# Design review: an antibody Fv against a SnoaL-like protein

The target was a SnoaL-like domain-containing protein from Microbacteriaceae.

Target sequence: MIDIESWIAGYEKAWATDDAADVAALFTEDAEYFTAPHRDAITPRDAIVEWWLAEEEPADPTFAWGLVALTEETAVVEARTVYPGDRTYLTLWVIRFAPDGRARSFTEWFMEEPAESVS

Starting Fv, with heavy (HC) and light (LC) chains each numbered sequentially: VH: QVQLVQSGAEVKKPGSSVKVSCKASGYIFGNLILSWVRQAPGQGLEYLGIIDTLFDYTNYNEKFKGRVTITADKSTSTAYMELSSLRSEDTAVYYCARALIDRYRGRWSIAVWGQGTMVTVSS VL: DVVMTQSPLSLPVTLGQPASISCRSSQSNPDYNPNDYLYWFQQRPGQSPRRLIYKGSNLDSGVPDRFSGSGSGTDFTLKISRVEAEDVGVYYCMQNLQTPPTFGQGTKLEIK

All structures and binding outcomes were computational predictions, not experimental measurements.

## HC CDR3 and its surroundings

The first variant, HC p.Leu100Phe/LC p.Tyr39Trp, ranked lower than the starting design, which remained the parent. HC Leu100 had rested against target Ala54 and Glu56, while LC Tyr39 only grazed that glutamate. Larger rings may have crowded this patch, but the variant had no reliably modelled pose, and neither mutation could be blamed alone.

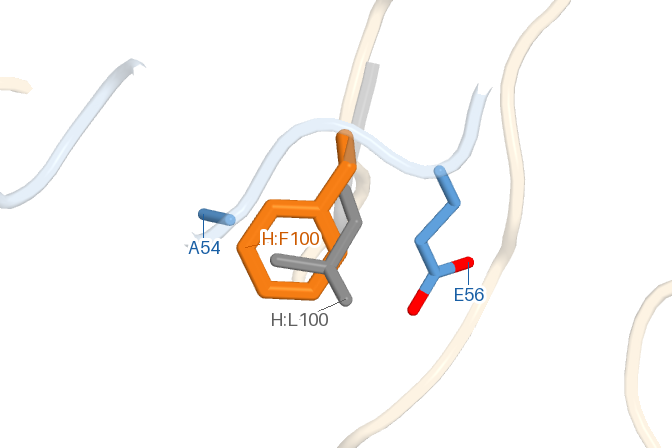
HC p.Leu100Phe beside target Ala54 and Glu56, with the old side chain gray, the new one orange and target residues blue. Throughout, dashed lines are the polar contacts of just the one model drawn; the discussion ignores those that don't recur across predictions.

With HC p.Asp102Ala, predicted affinity fell sharply. The aspartate had made only marginal contact with target Glu55 and Glu56, and the variant could not be placed with confidence. Those contacts did not explain the loss; the carboxylate may instead have helped shape the loop.

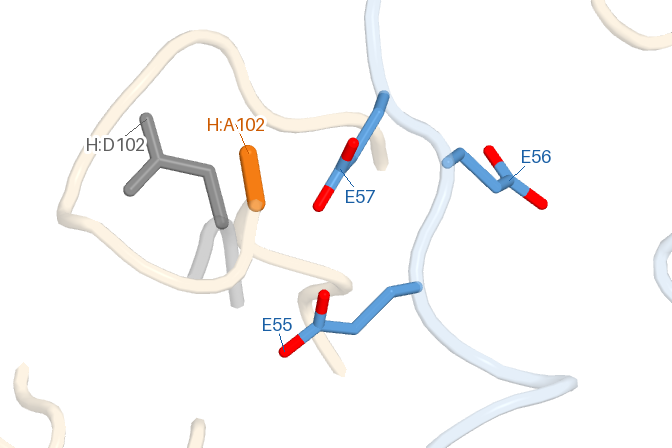
HC p.Asp102Ala near target Glu55, Glu56 and Glu57.

HC p.Arg98Val was strongly disfavored by the calculation. The arginine, at the base of CDR3, had scarcely reached target Ala54, and no dependable pose emerged with valine. A short, branched side chain may have failed to support the loop as the long, charged one did.

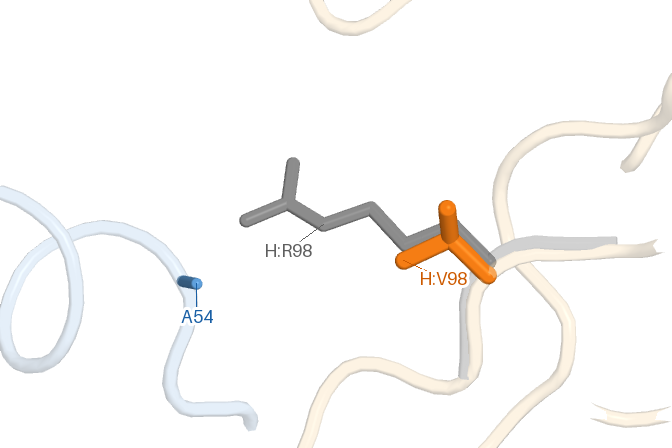
HC p.Arg98Val near target Ala54, with the variant overlaid on the parent's pose.

Computed binding went down steeply for HC p.Leu100Tyr/HC p.Arg105His. HC Arg105 had formed a salt bridge with target Asp86, hydrogen-bonded to target Tyr89 and lain against the like-charged target Arg87. Shorter, mostly neutral histidine would probably lose that bridge, while tyrosine added bulk beside target Ala54 and Glu56. Without a trustworthy pose, either explanation remained tentative.

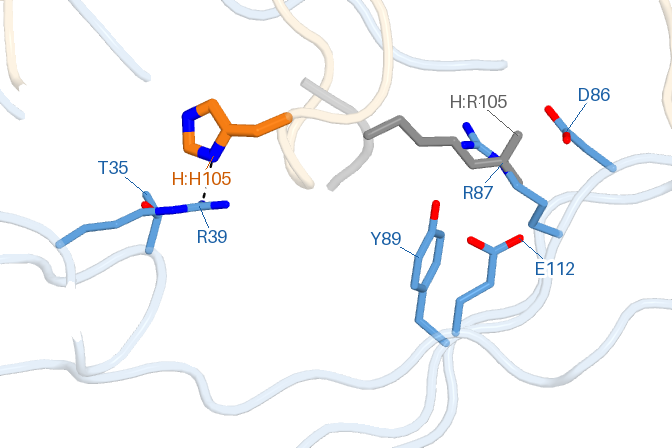
HC p.Arg105His among target Thr35, Arg39, Asp86, Arg87, Tyr89 and Glu112.

## The CDR1 loops

The variant HC p.Asn31Arg/LC p.Tyr39Trp ranked far lower than the parent. HC Asn31 had hydrogen-bonded to target Glu50 and the backbone of target Ala47. Arginine might seem suited to this acidic helix, but the binding geometry was uncertain, and its effect could not be separated from the tryptophan's.

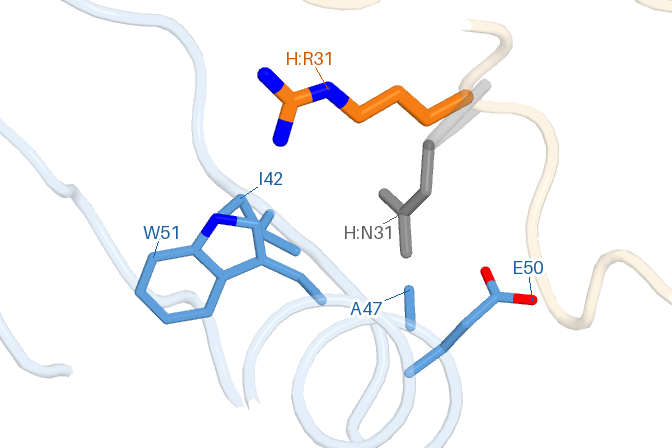
HC p.Asn31Arg overlaid on the parent's pose, with target Ile42, Ala47, Glu50 and Trp51.

With HC p.Asn31Tyr, predicted affinity rose sharply, and this variant became the parent. In place of the asparagine's hydrogen bonds, the tyrosine lay against target Asp46, Ala47 and Glu50. The pose shifted: the backbones of HC Phe29, Gly30 and Tyr31 now bonded to target Glu50, and HC Phe29 met target Val49. The ring probably seated the loop so that its amides could surround the carboxylate. This apparently outweighed the packing lost between HC Phe55 and target Arg39, and between HC Tyr104 and target Tyr83.

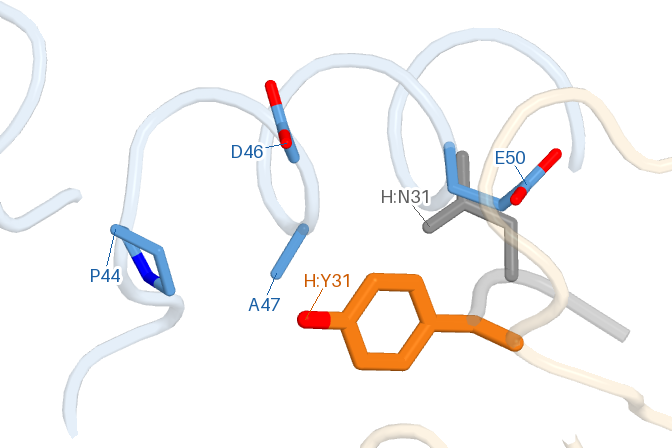
HC p.Asn31Tyr with target Pro44, Asp46, Ala47 and Glu50, the old binder overlaid on the new pose.

LC p.Tyr32Arg greatly decreased predicted affinity. The tyrosine had bonded to target Glu112 in the starting design, but had no persistent target contact in the new parent, nor did the arginine. Elsewhere, HC Tyr31 lost its packing with target Asp46, HC Tyr104 its backbone bond to target Arg39, and HC Arg105 its salt bridge with target Glu112. LC Lys55 gained a bond to the backbone of target Glu56. The damage therefore appeared indirect.

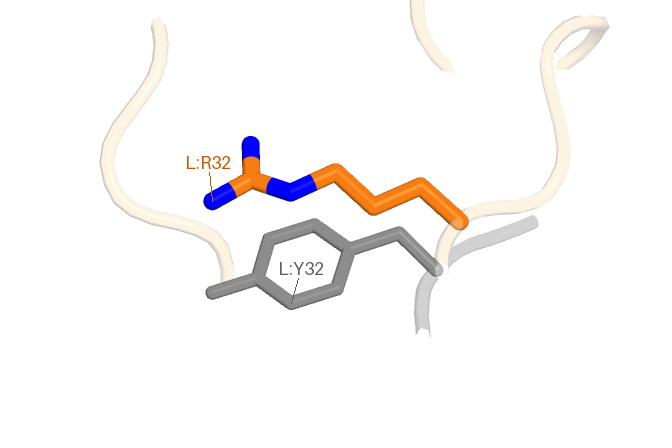
LC p.Tyr32Arg, with no target residue near enough to draw.

The calculation strongly disfavored HC p.Gly30Ser/LC p.Tyr32Arg. The glycine backbone had bonded to target Glu50, and the variant yielded no reliable pose. Because the LC mutation was already costly alone, this result said little about serine.

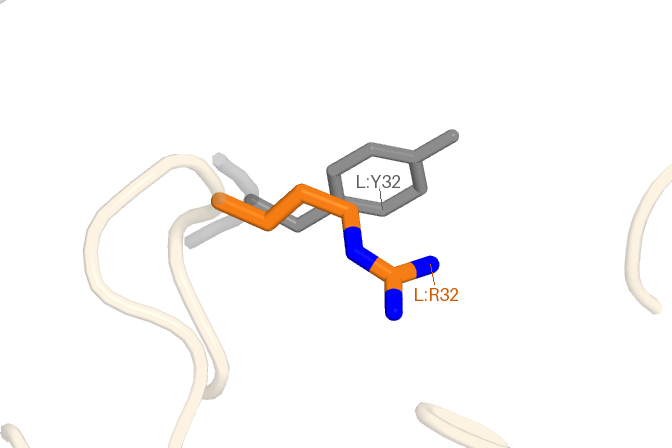
LC p.Tyr32Arg in the double variant, overlaid on the parent's pose with no target residue in range.

## The target's strands and Glu50 helix

HC p.Arg105Tyr left computed binding about unchanged and was not retained. The arginine had paired with target Glu112 while sitting near the positive target Arg87. Tyrosine hydrogen-bonded to the same glutamate and packed against target Phe110. New packing and relief of repulsion plausibly balanced the lost salt bridge.

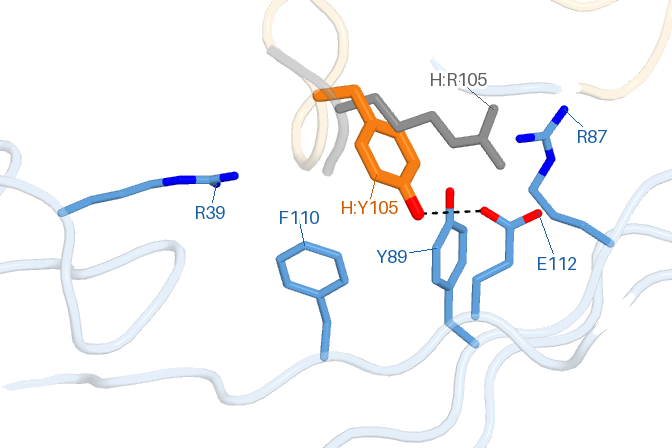
HC p.Arg105Tyr among target Arg39, Arg87, Tyr89, Phe110 and Glu112.

Predicted affinity fell with HC p.Phe29Glu. The phenylalanine had covered target Asp46 and Val49, whereas glutamate found no lasting partner. Backbone bonds from HC positions 29 to 31 to target Glu50 disappeared, as did one from HC Arg103 to target Arg39, although HC Ile28 gained packing against target Glu50. Replacing a hydrophobic ring with a negative charge probably loosened the loop from the acidic helix.

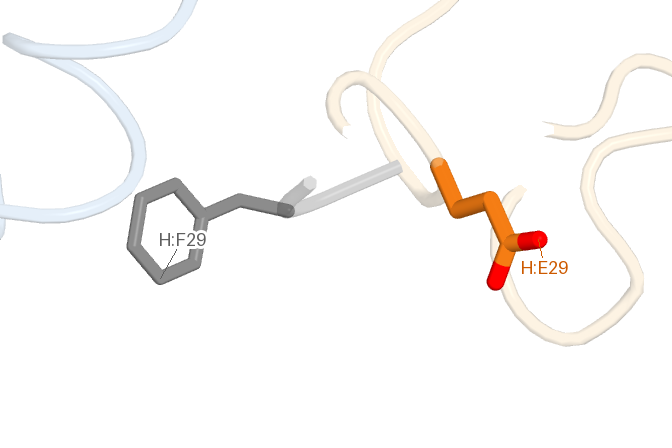
HC p.Phe29Glu, with the old binder overlaid on the new pose and no target residue close enough to show.

The variant HC p.Ile28Leu/LC p.Asn33Ser ranked higher, and both mutations joined HC Tyr31 in the parent. Leucine kept the backbone bond to target Glu50, and neighboring HC Phe29 gained packing against that residue. LC position 33 merely exchanged a glancing contact with target Asp86 for one with target Arg87. Moving the side-chain branch away from the backbone may have helped HC CDR1 settle, but neither mutation was tested alone.

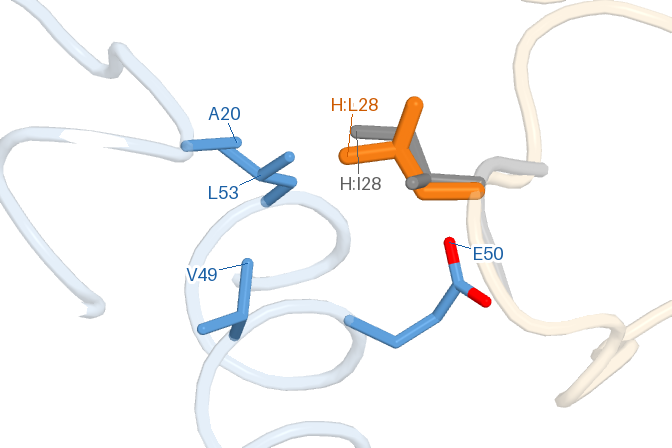
HC p.Ile28Leu near target Ala20, Val49, Glu50 and Leu53.

## The target segment from Glu50 to Glu56

Computed binding went down for HC p.Leu100Lys/LC p.Tyr32Arg. Lysine preserved the leucine's packing with target Ala54 and Glu56 and added a bond to the backbone of target Leu53, while LC position 32 stayed disengaged. HC Ile101 gained packing with target Ala54, and LC Lys55 a bond to the target Glu56 backbone. These gains did not explain the decline, which may have come from the previously harmful LC mutation.

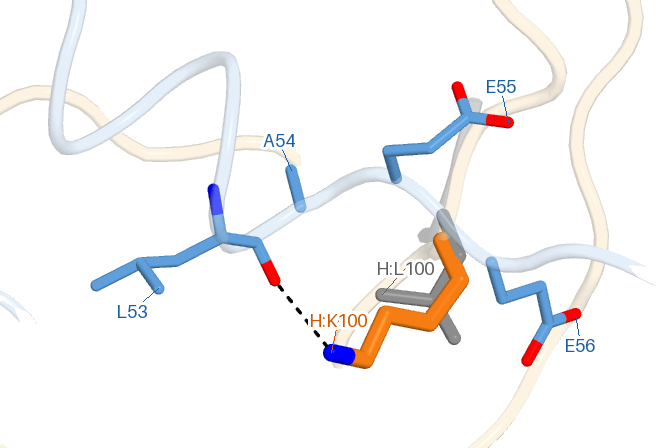
HC p.Leu100Lys beside target Leu53, Ala54, Glu55 and Glu56.

HC p.Gly30Ser/HC p.Leu34Ile ranked far lower. Serine lost the glycine's backbone bond to target Glu50 and only brushed it; HC position 34 had no consistent target contact before or after. Packing also vanished between HC Tyr31 and target Asp46, HC Ile101 and target Trp51, and LC Lys55 and target Glu56. The turn may have needed glycine's flexibility, although the isoleucine could also have disturbed the loop.

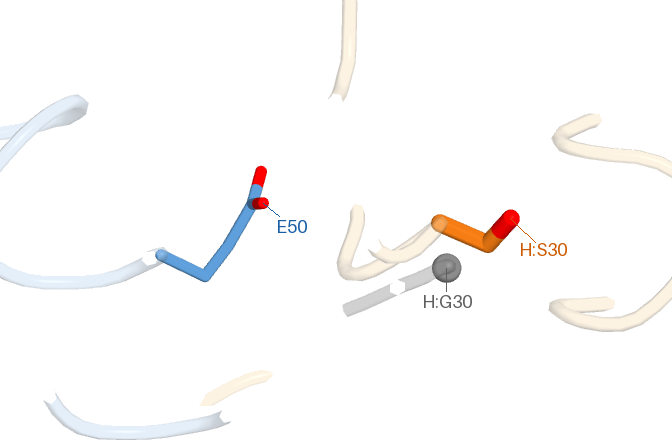
HC p.Gly30Ser beside target Glu50.

A large decrease in predicted affinity followed HC p.Ile101Trp. Both residues made main-chain hydrogen bonds with target Ala54 and Glu56, but only isoleucine packed against target Trp51. HC Tyr31 also lost its packing with target Asp46, and new HC Arg103 contacts with target Thr35 and Glu55 did not compensate. The indole was probably too bulky to fit as the compact aliphatic side chain had.

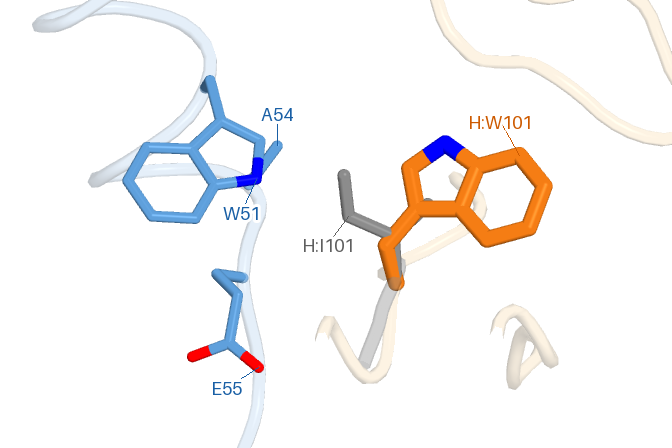
HC p.Ile101Trp with target Trp51, Ala54 and Glu55.

## HC CDR1 and CDR3 together

For HC p.Tyr27Phe/HC p.Asp102Gly, predicted affinity fell steeply. The binder adopted a different pose, in which phenylalanine kept the tyrosine's packing with target Glu50 and also reached target Ala47. HC position 102 traded faint contacts with target Glu56 and Arg87 for equally faint ones with target Trp51 and Glu55. Together with the alanine result, this suggested a structural role for the aspartate, though the lost hydroxyl may also have mattered.

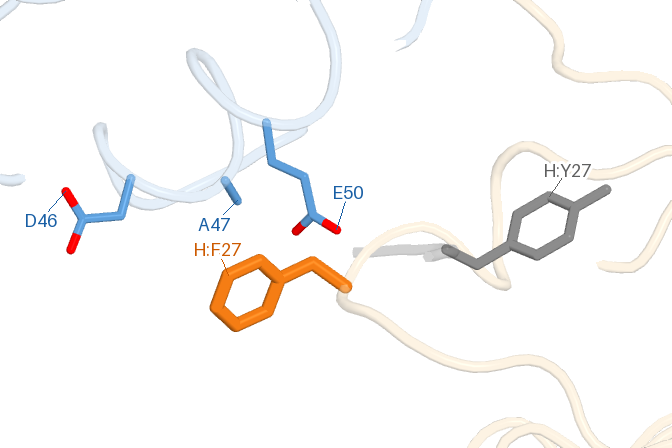
HC p.Tyr27Phe with target Asp46, Ala47 and Glu50, the old binder overlaid on the new pose.

HC p.Phe29Ser/HC p.Tyr104Glu was disfavored by the calculation. Of the phenylalanine's partners, serine kept only target Asp46, and HC positions 28 to 30 lost their backbone bonds to target Glu50. HC Tyr104 had nestled among target Tyr89, Glu108 and Phe110, hydrogen-bonding to that acid. Its replacement still met target Phe110 and formed a salt bridge with target Arg39. The new charge pair apparently could not offset removing both rings, whose separate costs remained unknown.

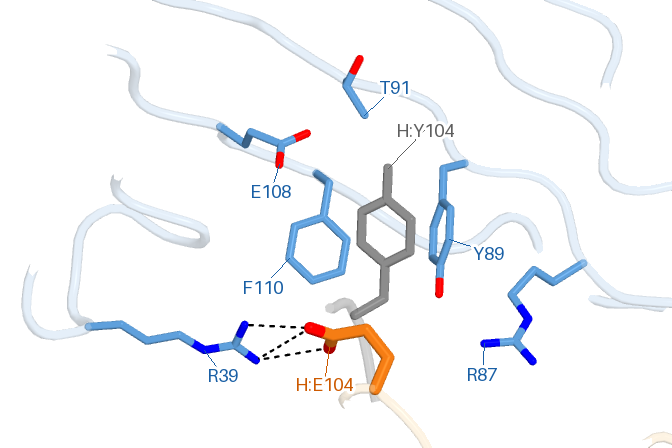
HC p.Tyr104Glu among target Arg39, Arg87, Tyr89, Thr91, Glu108 and Phe110.

## The whole interface

The best design carried HC p.Ile28Leu/HC p.Asn31Tyr/LC p.Asn33Ser. It ranked far higher than the start, with a confidently predicted interface.

Final sequence: VH: QVQLVQSGAEVKKPGSSVKVSCKASGYLFGYLILSWVRQAPGQGLEYLGIIDTLFDYTNYNEKFKGRVTITADKSTSTAYMELSSLRSEDTAVYYCARALIDRYRGRWSIAVWGQGTMVTVSS VL: DVVMTQSPLSLPVTLGQPASISCRSSQSNPDYSPNDYLYWFQQRPGQSPRRLIYKGSNLDSGVPDRFSGSGSGTDFTLKISRVEAEDVGVYYCMQNLQTPPTFGQGTKLEIK

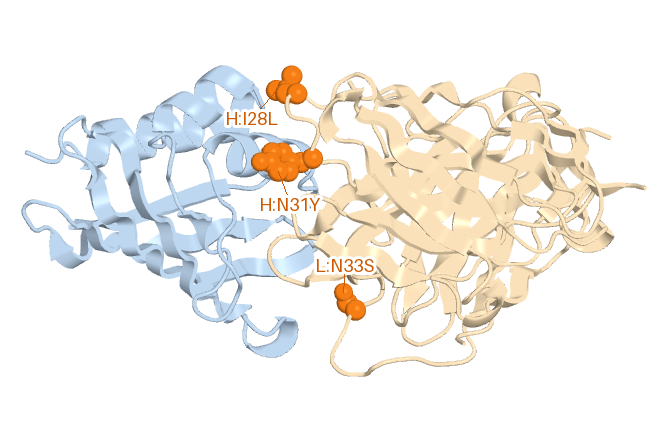
The final complex, with the target pale blue, the binder pale orange and side chains differing from the start as orange spheres.

The predictions favored an HC CDR1 that held target Glu50 through the backbone of positions 28 to 31, with aromatic rings at 29 and 31 against the helix and probably glycine between them. HC Leu28 and LC Ser33 were supported only as a pair.

In HC CDR3, they favored a compact hydrophobe at 101 against target Trp51, and keeping HC Arg98 and Asp102 despite their sparse contacts. HC position 105 accepted arginine or tyrosine. The best model also kept HC Leu100 against target Ala54 and Glu56 and HC Tyr104 against the target's strands, though neither was mutated alone. Untested HC Arg103 paired with target Glu55 and Glu108, and untested LC Arg51 with target Glu56.

The calculations argued against an acid at HC 29, tryptophan at HC 101, arginine at LC 32 and, less certainly, rings at HC 100. Although this surface was acidic, no variant that added a positive residue ranked higher; the predicted gains came with closer packing and backbone hydrogen bonding around target Glu50.